User: A loop histidine stands out at this site on Helicobacter uroporphyrinogen-III synthase. How does my nanobody meet it?

Target: MREIVWVHSKEVTPYKTLILNEFCYYNLELNPKAFNALIFTSKNAVFSLLETLKNSPKLKTLQNIPSYALSEPSAKILQAHGFKVAFVGQKAHGKEFAKEIIPLLKDKKVLYPRAKEIVSHLDTILLEQGINLTQAIVYENKLKNLSLSEKNALKPKENSILIFTAISHAKAFLHYFEFLENYTAISIGNTTREFLLEQGITSYIAKKPSLEACLDLALSLKVKEY

Starting nanobody: EVQLVESGGGVVQPGGSLRLSCAASGFTVSSSPMYWYRQAAGIERELIASINTGGSTYYVDSVKGRFTISRDNSENTMYLQMNSLRAEDTGLYYCATLHFVGGLGQRVWGQGTLVTVSS

Advisor: All structures and binding effects here are computed predictions, not laboratory measurements. Numbering runs sequentially along each chain, with no antibody scheme.

That histidine, target H121, hydrogen-bonds to S56 and the T57 backbone in the binder's CDR2. Binder Y58 lies against it and the neighbouring target helix. In CDR3, G103 and G105 form backbone hydrogen bonds with a target strand at I137 and Q135.

User: Does the variant with T53Y and S56T retain less affinity than the starting design?

Advisor: Yes, it is predicted to retain far less. In CDR2, T53 only grazes target E117, while S56 bonds to target H121. The variant has no reliable modelled placement, and neither mutation can be singled out.

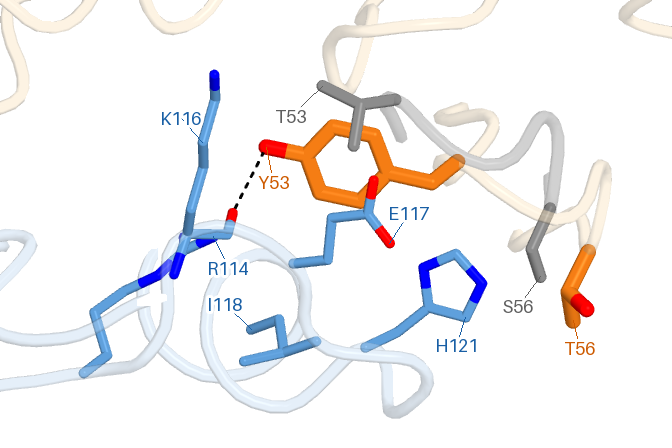
T53Y and S56T near target R114, K116, E117, I118 and H121, with old side chains gray, new ones orange and target residues blue. Each close-up shows one of several predicted models, with close polar atoms joined by dashes; the text follows the consensus of the predictions, so the two can differ.

User: How does F100H stack up against the best design so far?

Advisor: Far behind in predicted binding. F100 in CDR3 rests on target Q135 and I137, and histidine yields no dependable pose. A smaller, more polar ring may cover that strand poorly.

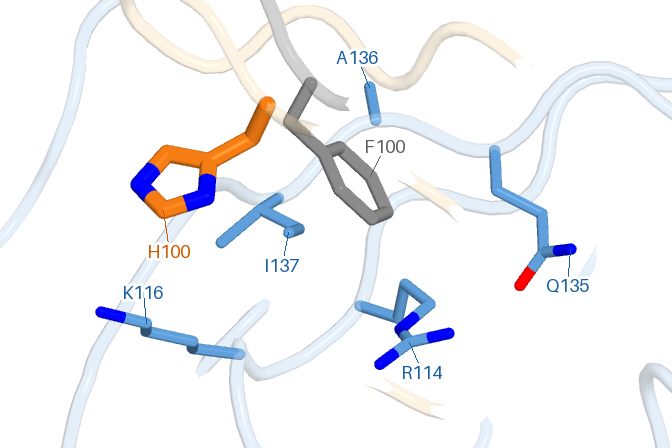
F100H near target R114, K116, Q135, A136 and I137.

User: Explain briefly how Y35I with L104S changes binding.

Advisor: The pair sharply erodes predicted binding. Y35 in CDR1 contacts target L127, and L104 in CDR3 contacts target L30. Shrinking both plausibly costs hydrophobic packing, though the new arrangement is too uncertain to confirm it.

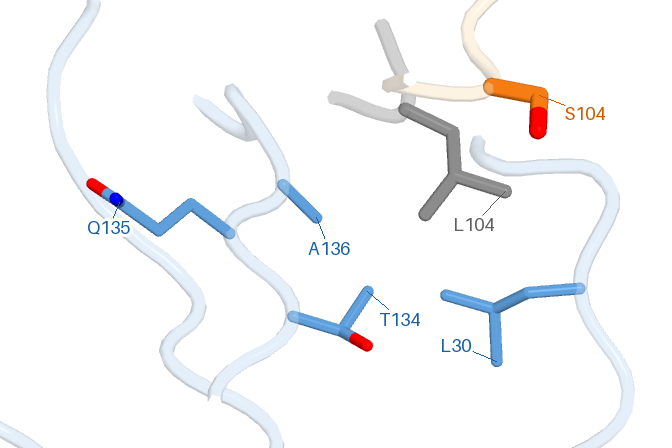
L104S, overlaid on the earlier pose, near target L30, T134, Q135 and A136.

User: Would L104F disrupt binding?

Advisor: Yes, severe disruption is predicted, with no convincing complex. Phenylalanine is still hydrophobic, so its broad ring may simply fit badly where leucine meets target L30.

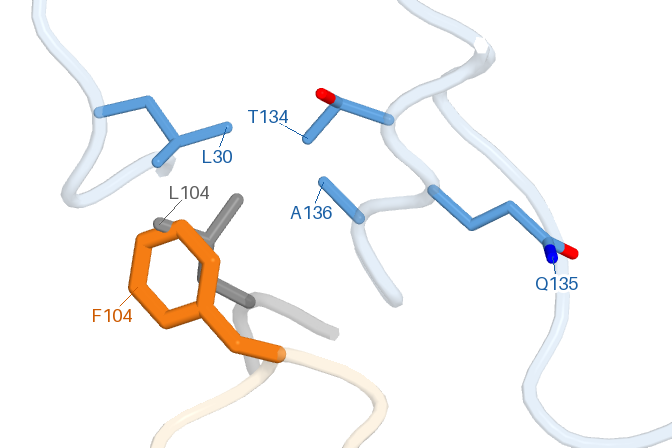
L104F beside target L30, T134, Q135 and A136.

User: Is G54V an improvement over the best design so far?

Advisor: Yes, a predicted improvement, and it carries forward. G54 in CDR2 has no consistent partner, whereas valine packs against target V119, probably burying more nonpolar surface on that loop.

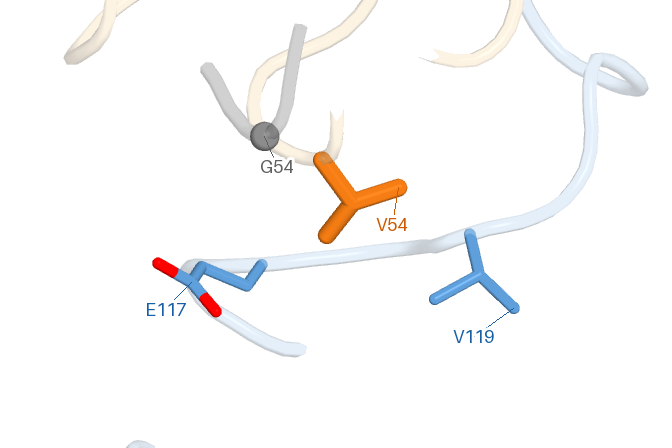
G54V beside target E117 and V119.

User: Does adding Y35F and R107K leave less affinity than G54V alone?

Advisor: Yes, far less is expected. Binder Y35 lightly brushes target D123, T124 and L127, and R107 in CDR3 skims L127. The variant cannot be placed reliably, and such faint contacts do not explain the loss.

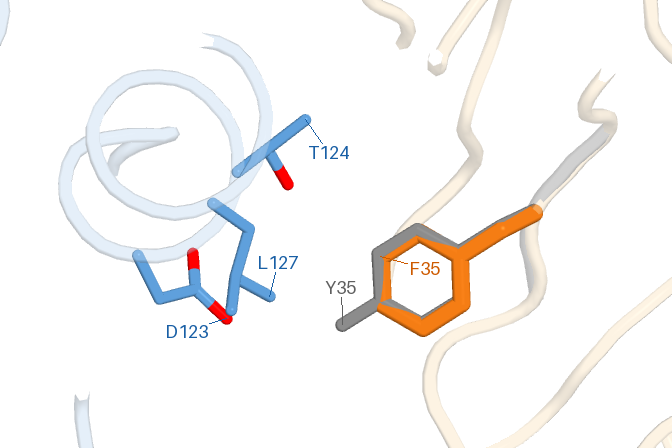
Y35F, overlaid on the earlier pose, near target D123, T124 and L127.

User: How does S56N compare with the best design so far?

Advisor: Roughly level in predicted binding, so S56 stays. Its hydrogen bond to target H121 gives way to one with the target V119 backbone, and binder N52 gains one to the target I118 backbone. The exchanges may balance out.

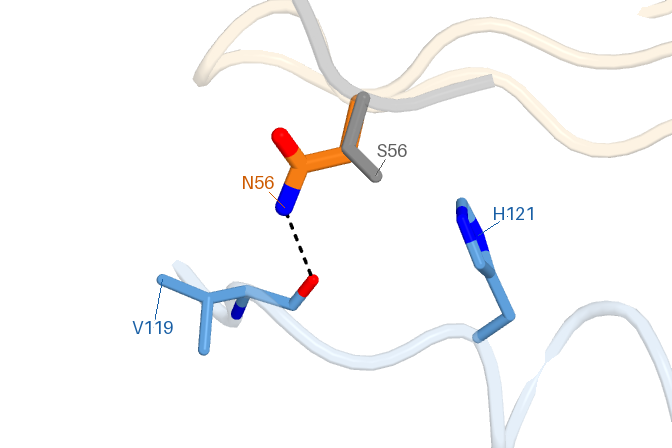
S56N beside target V119 and H121.

User: What does L104D do to binding?

Advisor: It greatly erodes modelled binding and leaves no trustworthy pose. Binder L104 now sits against target L30 and A136, a nonpolar patch where burying a charged aspartate is probably costly.

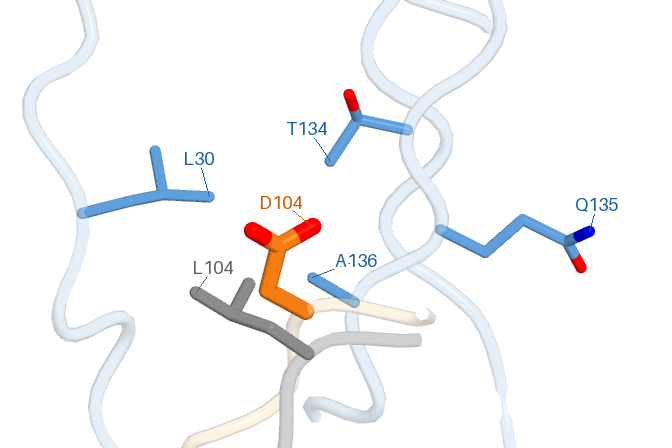
L104D, overlaid on the earlier pose, near target L30, T134, Q135 and A136.

User: Would F100E disrupt binding?

Advisor: Yes, predicted binding falls steeply, and no clear docking emerges. A flexible, charged glutamate presumably cannot replace the flat face that phenylalanine presents to target Q135 and I137.

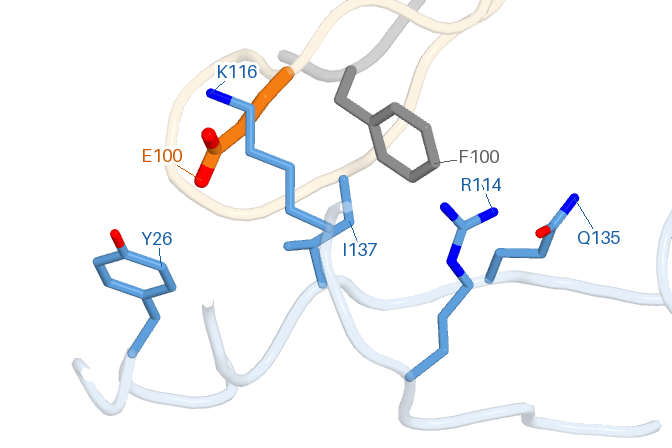
F100E near target Y26, R114, K116, Q135 and I137.

User: Is the variant with S50T and G103I an improvement?

Advisor: No, it is predicted to be a large step backward. Binder I103 keeps the backbone bond to target I137 and adds packing with target L28, E29, A136 and I137. However, binder position 50 loses its hydrogen bond to target T124, F100 leaves target Q135, and L104 leaves target L30. Binder K64 also approaches the like-charged target K95. The added bulk may shift the nanobody, but either mutation could be responsible.

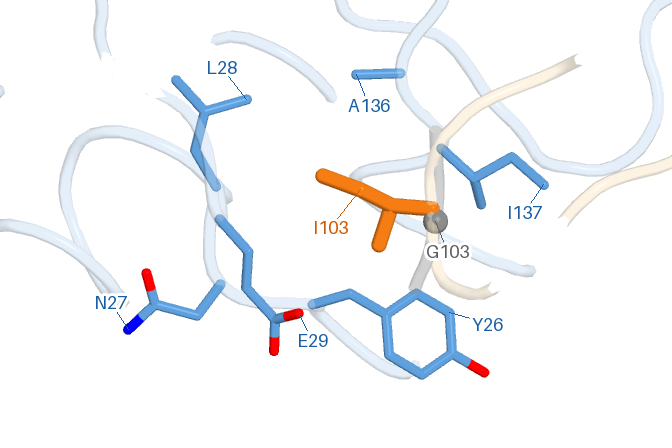
G103I near target Y26, N27, L28, E29, A136 and I137.

User: Does the R107L variant retain less affinity than the best design so far?

Advisor: No, it is predicted to hold more, so R107L joins G54V. The arginine only skims target L127 and the leucine has no lasting target contact, so the contacts leave this gain unexplained.

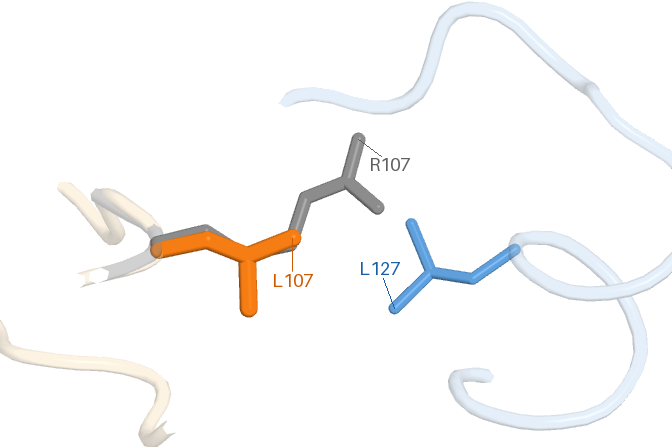
R107L with target L127.

User: How does N52S stack up against that design?

Advisor: Far behind in computed binding. N52 in CDR2 bonds to the target V119 backbone in this design, and serine is probably too short to reach. Binder V54 also loses its packing there, suggesting that the bond holds the two loops together.

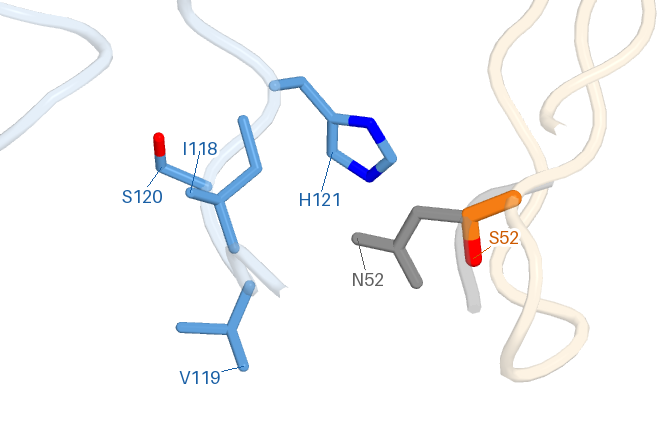
N52S near target I118, V119, S120 and H121.

User: Explain briefly how F100V changes binding.

Advisor: It heavily erodes predicted binding, with no credible pose. Valine is nonpolar but likely too small to span target Q135 and I137 as the ring does.

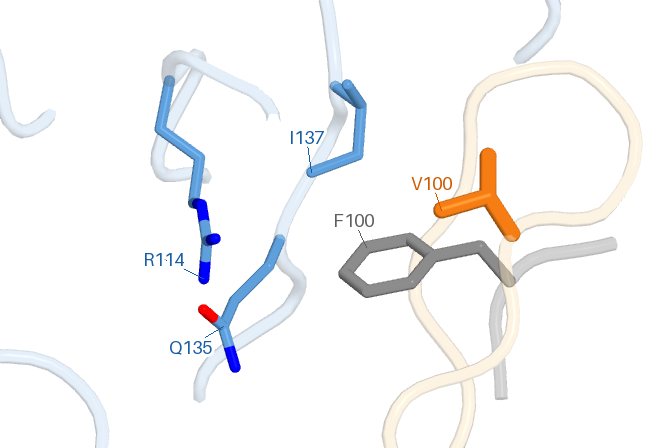
F100V near target R114, Q135 and I137.

User: Would F100I disrupt binding?

Advisor: Yes, a large loss is predicted, again without a settled placement. A bigger aliphatic group does not stand in for the ring either, suggesting that shape matters against target Q135 and I137, beyond hydrophobicity.

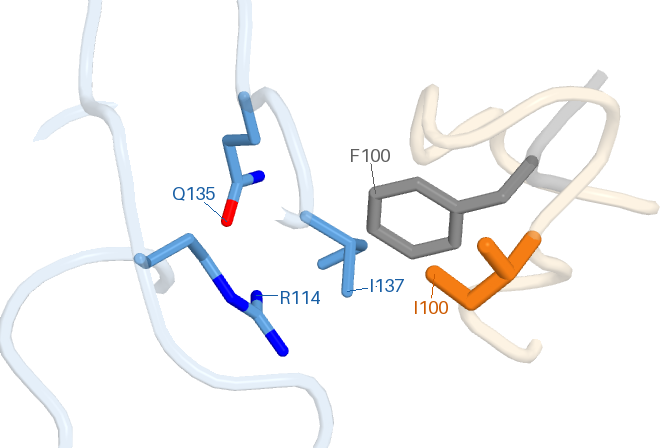
F100I near target R114, Q135 and I137.

User: Is P33S with L104I an improvement over the best design so far?

Advisor: Yes, predicted binding improves, and both mutations are kept. Position 33 in CDR1 makes no persistent target contact before or after, and binder I104 meets target L30 and A136 just as leucine does. A subtler fit or altered loop flexibility could contribute, but the contacts do not show which mutation helps.

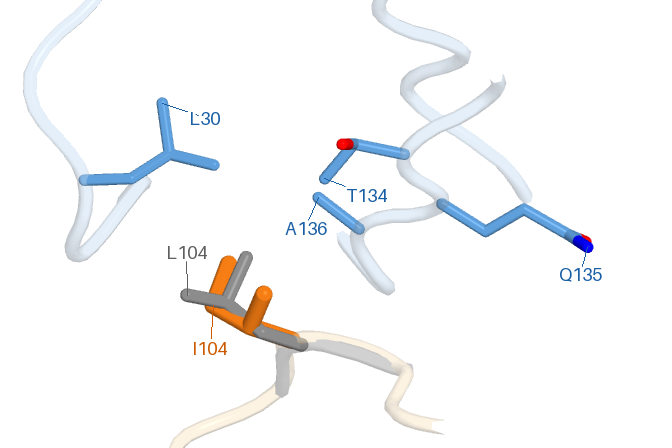
L104I beside target L30, T134, Q135 and A136.

User: Does the V101I variant retain less affinity than that design?

Advisor: No, it is expected to retain about the same, so V101 stays. Neither side chain at this CDR3 position engages the target consistently, which may be why the extra carbon matters little.

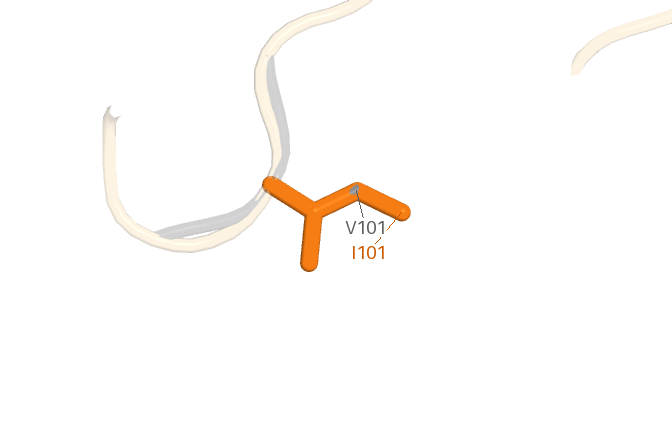
V101I, with no target residue close enough to draw.

User: Which design comes out best, and what does this target want?

Advisor: The best carries P33S, G54V, L104I and R107L. It is predicted to bind far better than the start, with a confidently modelled interface.

Final nanobody: EVQLVESGGGVVQPGGSLRLSCAASGFTVSSSSMYWYRQAAGIERELIASINTVGSTYYVDSVKGRFTISRDNSENTMYLQMNSLRAEDTGLYYCATLHFVGGIGQLVWGQGTLVTVSS

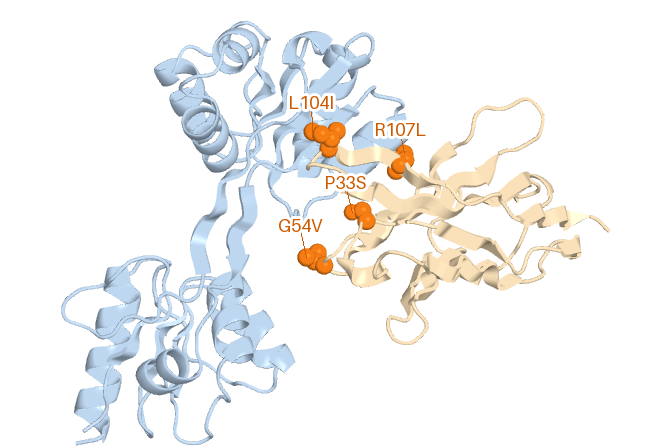
The whole final complex, with the target pale blue, the binder pale orange and side chains that differ from the start as orange spheres.

Along the target's loop and helix, the predictions favor hydrogen bonds flanked by packing. Binder N52 and the small hydrophobic V54 hold target V119, S50 bonds to target T124, and position 56 accepts serine or asparagine. Binder Y35 rests on target L127. Binder Y58 spans target H121, T124, I125 and E128, supported by framework L47 and V60, though no variant tests these three.

Along the target strand, they favor backbone pairing through binder G103 and G105, phenylalanine at 100, and leucine or isoleucine at 104 against target L30 and A136. Leucine is also preferred to arginine at binder 107.

They argue against aliphatic or polar replacements for binder F100, an aromatic or acidic residue at 104, and shortening N52. New packing looks most useful when it leaves the existing hydrogen bonds and hydrophobic anchors in place.